Client: My target is a DUF1987 domain-containing protein from Bacteroidota.

Target sequence: MKNLVIEGTKYTPEIKSDIQKKEIRFYGSSYPENANEFYQPVYEWVEKYFEKGESVLDVNFYIYYFNTSTSKCFMNLLEILEKNHKADHKINVNWYYSEDDEDSLDSGEKLFMEMDLNFKLIPVDKI

Starting nanobody: QVQLQESGGGLVQAGDSLRLSCTTSGSTSSILRVGWFRQAPGEEREFGASIRESGRAKYADSVKGRFTISRDNAKNTVYLQMNSLKAEDTAVYYCAALGYERTSGRGGYAYWGQGTQVTVSS

Predicted structure:
């Protein structure tokens, strides 16, 4: 299998995986016209990653803003990760936010409170 | 480890005000939010309000406009000012802490106080 590489735009995040580092990274803002279609390759990549026998994944979010349709897509991704976590895979989810961006912290907190996953809310000076 | 201690509960009449205090100690730098929850007899525990170190607050619809959460970071204390109290506000009030990180198999508010009784008579 190969790495997922999606270049960012004004409306969609950069999404890049690194199988050797056992990481997938999300960077930017997310309000695509069709969020389900945009995120479908991400779900497929994550499912295939674990089907191929990988047991460790770090999921790193550097997201400034996302809309309601993206929120539903992130919840679907987190459900896929939660199922693999319950299958004894080691999954770490990290939400990075600018210390002065209370809305980003609110968004990350909301997404992760309902999931049975290892997660961290990580303040940084700037994303 | 985080410890929480509530105070300020008691018996009041409908229409009165009451201020609850929650003092935190231990690993307080790991706390993202301190929240107030309440549980009436025979009911499930219900979220009331929460506040970050920054002062950013959230309120349940049932208390919005009547309750105010605030904090004094120098004293590691969070306050719940309850105004225009009604009989239906009668409950045990709990203070709880939510951290910045969660290990597998754990979620939500991880540290809880013992609770303080608030009784509102008509």
């Amino acid at each position: 299998m190969k790495n997922l590489v999606i270049e960012g735009t004004k409306y969609t995040p950069e999404i890049k995986s690194d199988i050797q580092k056992k990481e997938i990274r999300f960077y930017g803002s997310s309000y695509p016209e069709n969020a389900n279609e945009f995120y479908q390759p991400v779900y497929e990549w994550v499912e295939k990653y674990f089907e191929k026998g990988e047991s460790v994944l770090d999921v790193n979010f550097y997201i400034y803003y996302f809309n309601t349709s993206t929120s539903k897509c992130f919840m679907n991704l987190l459900e896929i990760l939660e199922k693999n976590h319950k299958a004894d895979h080691k999954i770490n989810v990290n939400w990075y936010y600018s210390e002065d961006d209370e809305d980003s912290l609110d968004s990350g907190e909301k997404l992760f409170m309902e999931m049975d996953l290892n997660f961290k809310l990580i303040p940084v000076d700037k994303i | 480890q985080v410890q929480l201690q509530e105070s300020g509960g008691g018996l009041v009449q409908a229409g009165d005000s009451l201020r609850l205090s929650c003092t935190t100690s231990g690993s307080t730098s790991s706390i993202l939010r301190v929240g107030w929850f309440r549980q009436a007899p025979g009911e499930e525990r219900e979220f009331g309000a929460s506040i970050r170190e920054s002062g950013r607050a959230k309120y349940a619809d049932s208390v919005k406009g009547r309750f105010t959460i605030s904090r004094d970071n120098a004293k590691n204390t969070v306050y719940l000012q309850m105004n225009s109290l009604k009989a239906e506000d009668t409950a045990v009030y709990y203070c709880a802490a939510l951290g910045y990180e969660r290990t597998s198999g754990r979620g939500g508010y991880a540290y809880w106080g013992q609770g303080t009784q608030v009784t509102v008579s008509s």

Where is the site?

Consultant: With each chain numbered sequentially, not by an antibody scheme, CDR1 and CDR2 face an acidic target helix bearing E102, D103, D106 and E109. CDR3 follows the target from F112 through a loop to the strand at L121. All structures and outcomes here are computed predictions, untested by experiment.

Client: As a first step, does L98K with E101W make this binder stickier?

Consultant: No, it is predicted to be far less sticky. In CDR3, L98 rests against target E109 and M113, and E101 forms a salt bridge with target K120. The variant has no reliable pose, perhaps because it puts charge at a greasy contact and removes an ion pair.

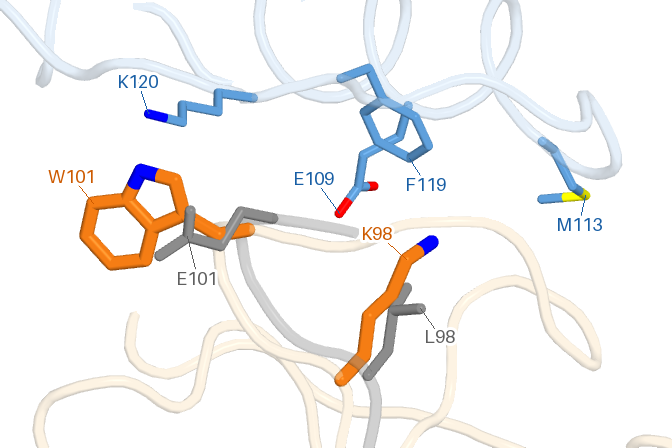
L98K and E101W near target E109, M113 and K120, with old side chains gray, new ones orange and target residues blue. Throughout, dashed lines are the polar contacts of just the one model drawn; the description keeps to bonds found in a majority of the models.

Client: Would the R56Y, Y109I variant outcompete the starting design?

Consultant: No, it is expected to lose heavily. Binder R56 in CDR2 pairs with target D103 and D106, while binder Y109 only grazes target M113. Lost charge is the likelier cause, though neither substitution is isolated.

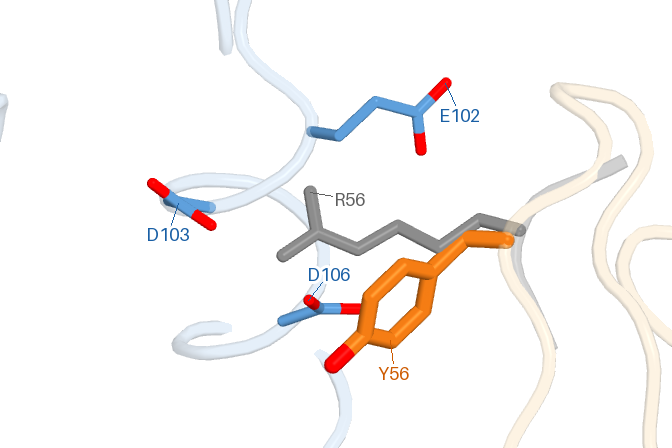
R56Y overlaid on the earlier pose, near target E102, D103 and D106.

Client: Where does R52N with Y100W land?

Consultant: Far below the start in predicted binding. Binder R52 bridges target E102, D106 and E109, which short, neutral asparagine cannot do. Binder Y100 bonds to target L121 through its backbone, which tryptophan could in principle preserve.

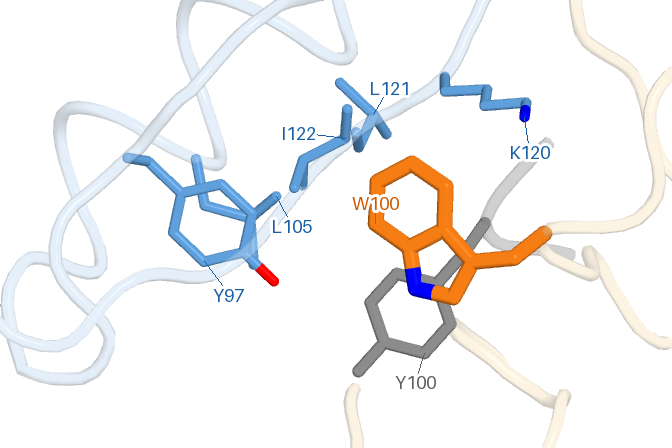
Y100W overlaid on the earlier pose, near target Y97, K120 and L121.

Client: How does L98T with G105M affect affinity?

Consultant: Predicted affinity decreases sharply. Threonine offers target M113 less hydrophobic surface than leucine. Binder G105 makes a backbone hydrogen bond to target D116, and adding a side chain may distort that part of CDR3.

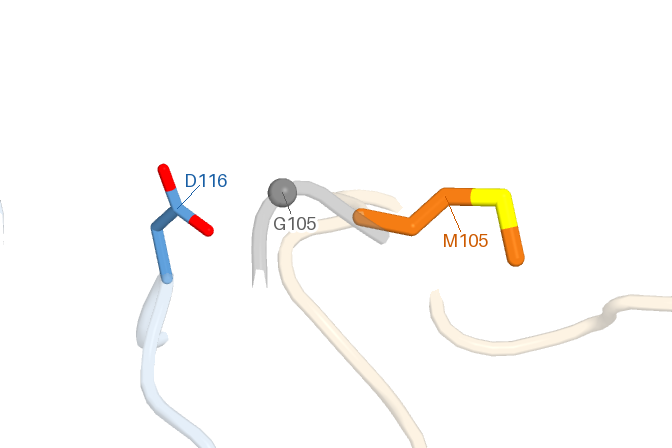
G105M overlaid on the earlier pose, near target D116.

Client: Would R52Y with R56N bind less well than the start?

Consultant: Yes, far less well, by prediction. Together these arginines reach four acids on the target helix. Tyrosine and asparagine can form hydrogen bonds, but neither supplies the complementary charge.

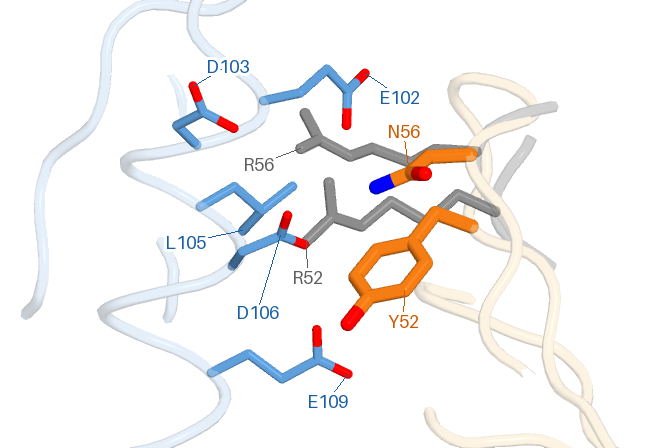
R52Y and R56N overlaid on the earlier pose, near target E102, D103, D106 and E109.

Client: Does R33I with R52V make it stickier?

Consultant: No, it is modelled as much less sticky. Binder R33 in CDR1 shares target D106 and E109 with binder R52. Branched hydrophobic replacements probably leave those acids short of partners.

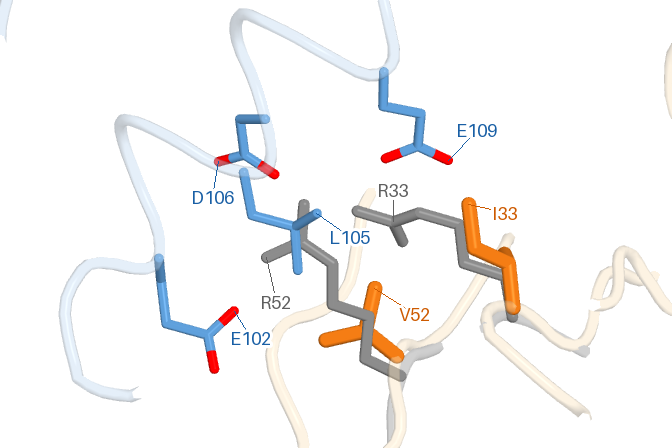
R33I and R52V overlaid on the earlier pose, near target E102, D106 and E109.

Client: Would R52Y with G105K outcompete the start?

Consultant: No, it is predicted to lose by a wide margin. Tyrosine gives up the salt bridges to the helix. Lysine near target D116 might look complementary, but restoring net charge there does not rescue the design.

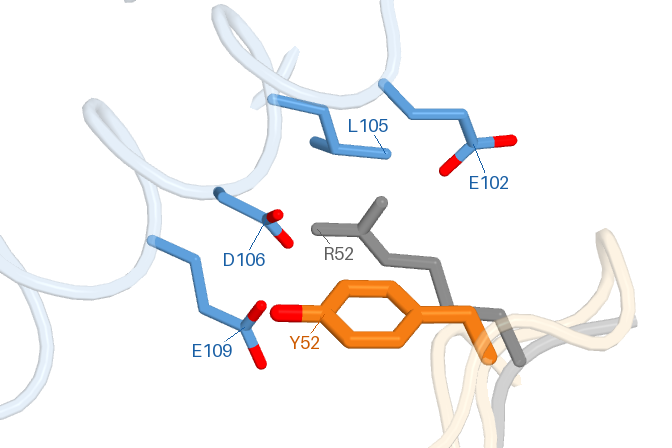
R52Y overlaid on the earlier pose, near target E102, D106 and E109.

Client: Where does G99P with T103R land?

Consultant: Far above the start in predicted binding, so both substitutions carry forward. Binder G99 has no steady contact, and P99 just brushes target F112. Binder T103 grazes target N118, and R103 adds a light touch on L117. Nearby, binder S104 gains packing against target H85 and L117 and a hydrogen bond to the D116 backbone, while binder E101 loses its salt bridge. The new side chains' contacts explain little; the pair may instead settle CDR3 into a better shape.

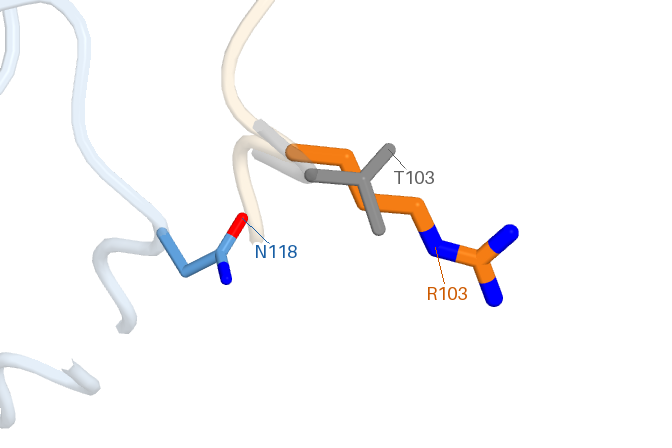
T103R beside target N118.

Client: What does R103L with G105V do to that design's affinity?

Consultant: Computed affinity decreases, and the pose changes. Instead of lying by the target's D116 to N118 loop, binder L103 sits against target S71, M75 and K110, and the V105 backbone bonds to target K110. The added hydrophobic side chains may favor a different patch.

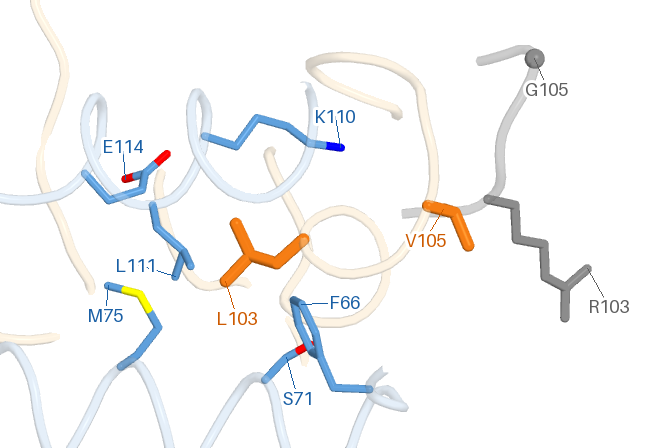
R103L and G105V near target S71, M75 and K110, with the old binder laid onto the new pose.

Client: Would R52E with R103S bind less well than the best design so far?

Consultant: Yes, it is expected to bind far less well. Binder R52 here pairs with target E102 and D106, which would probably repel glutamate. Serine also replaces binder R103, whose contacts are only light.

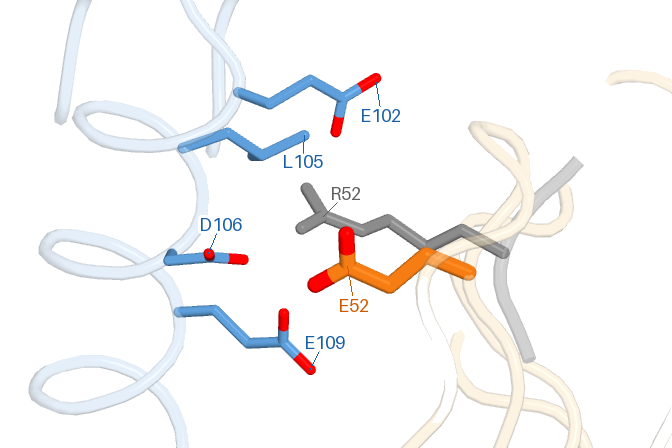
R52E overlaid on the earlier pose, near target E102, D106 and E109.

Client: Does S104D with G105E make it stickier?

Consultant: No, much less sticky in the prediction. Binder S104 and G105 both hydrogen-bond to target D116, so two new carboxylates there plausibly repel that acid.

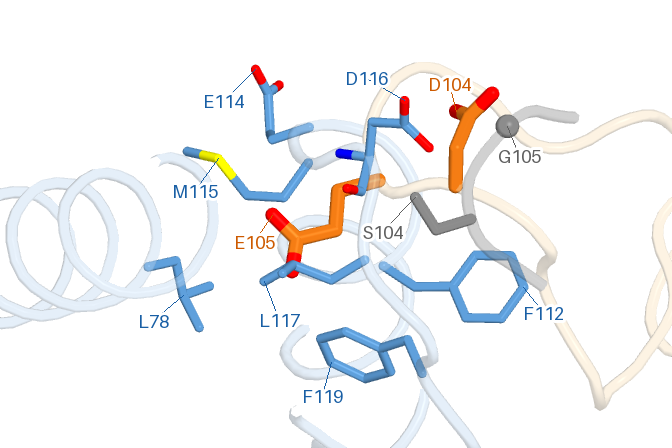
S104D and G105E overlaid on the earlier pose, near target E114, D116 and L117.

Client: Would R52I with S104A outcompete the best design so far?

Consultant: No, it is expected to fall far behind. Isoleucine might still touch target L105 but cannot form salt bridges, and alanine lacks serine's hydroxyl for bonding near target H85 and D116. Either loss could matter.

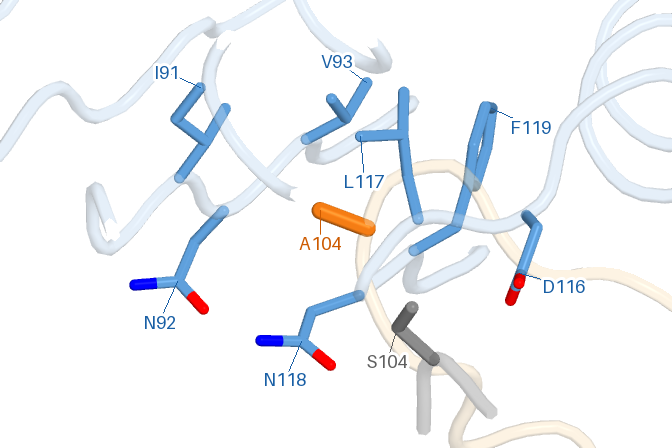
S104A overlaid on the earlier pose, near target D116, L117 and N118.

Client: Where does S104P with G108P land?

Consultant: Above the best design so far in predicted binding, and both are kept. Binder P104 gives up serine's hydrogen bonds but nestles against target H85, D116, L117 and N118. Binder P108 presses on target M113, which glycine only skims, and binder R102 gains packing on target F119. The prolines may stiffen CDR3 while adding nonpolar contact, though their shares cannot be separated.

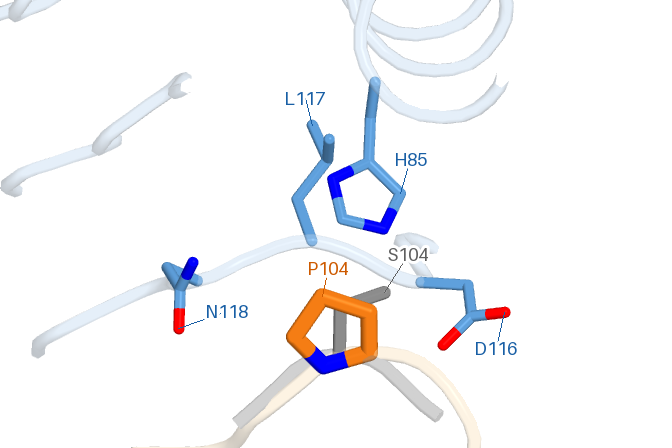
S104P beside target H85, D116, L117 and N118.

Client: Evaluate the effect of R52S with Y109D on that design.

Consultant: Modelled affinity decreases greatly. Serine cannot replace arginine's reach to three target acids. Binder Y109 now lies against target M113, a nonpolar neighbor that probably suits aspartate poorly.

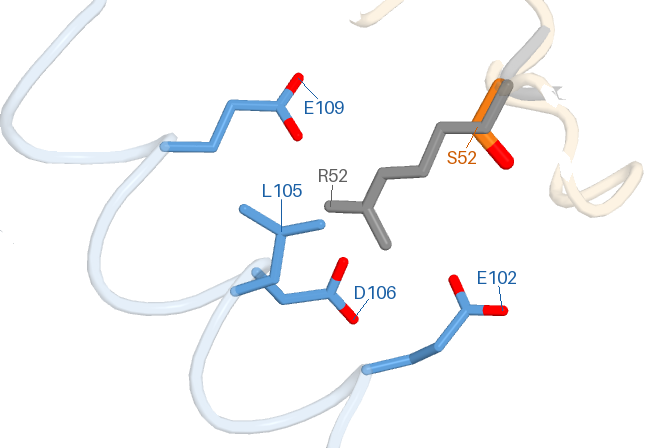
R52S overlaid on the earlier pose, near target E102, D106 and E109.

Client: Would R52K with R56F bind less well?

Consultant: Yes, predicted binding is weaker, though a pose persists. Binder K52 still meets target E102 and L105 but loses D106 and E109. Binder F56 leans on target E102 with none of arginine's salt bridges. Binder K58 picks up target D106, while binder S54 loses its hydrogen bond. Keeping a positive charge at 52 may limit the damage.

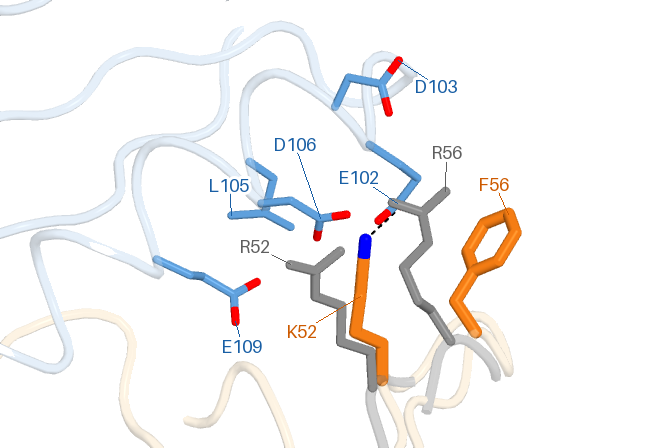
R52K and R56F beside target E102, D103, D106 and E109.

Client: Does R52L with E101L make it stickier?

Consultant: No, it is computed to be far less sticky. Binder E101 by now only rests against target K120, as leucine might too, so losing binder R52's salt bridges is the more plausible cause.

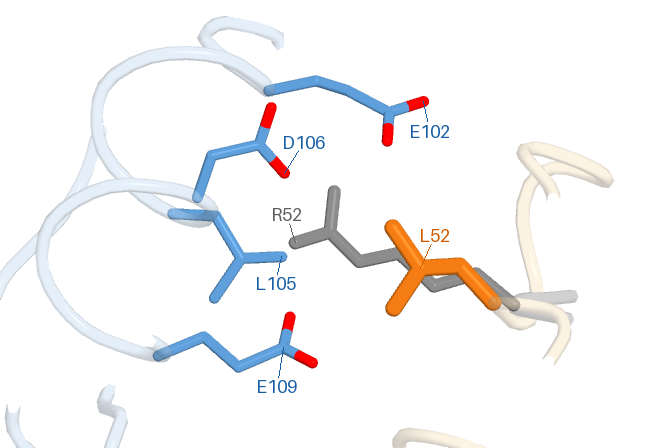
R52L overlaid on the earlier pose, near target E102, L105, D106 and E109.

Client: Would S54G with G105R outcompete the best design so far?

Consultant: No, it is predicted to lose heavily. Glycine removes the hydroxyl of binder S54, which hydrogen-bonds to target E102. Arginine could in principle pair with target D116, but its bulk may disturb the backbone bond that binder G105 makes there.

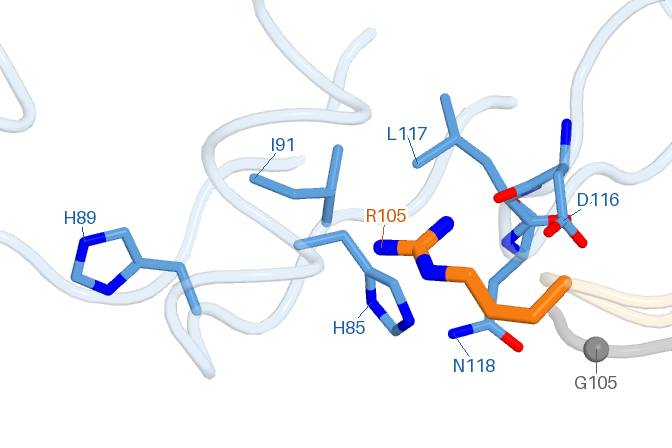
G105R overlaid on the earlier pose, near target H85, D116 and N118.

Client: Which design is best overall?

Consultant: The one carrying G99P, T103R, S104P and G108P, predicted to bind far better than the start, with a confidently modelled interface.

Final sequence: QVQLQESGGGLVQAGDSLRLSCTTSGSTSSILRVGWFRQAPGEEREFGASIRESGRAKYADSVKGRFTISRDNAKNTVYLQMNSLKAEDTAVYYCAALPYERRPGRGPYAYWGQGTQVTVSS

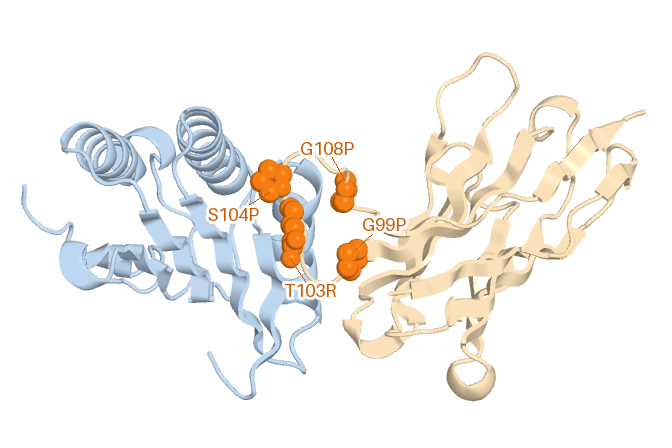
The final complex, target pale blue and binder pale orange, with side chains that differ from the start as orange spheres.

Client: What does this target want from a binder?

Consultant: The predictions favor positive side chains facing the acidic helix: binder R33, R52, R56 and K58, supported by a hydrogen bond from S54. They favor nonpolar contact from binder L32 on target L105, and from binder L98, P108 and Y109 around target M113. Binder Y100 and R102 pair backbone to backbone with target L121 and F119, within a proline-rich CDR3 that sets P104 and G105 against the target loop.

They disfavor removing or reversing the CDR2 charges, putting polar residues at binder 98, placing acids beside target D116, and replacing binder G105 with anything bulky. Because every step changes two residues, these preferences for individual positions remain inferences.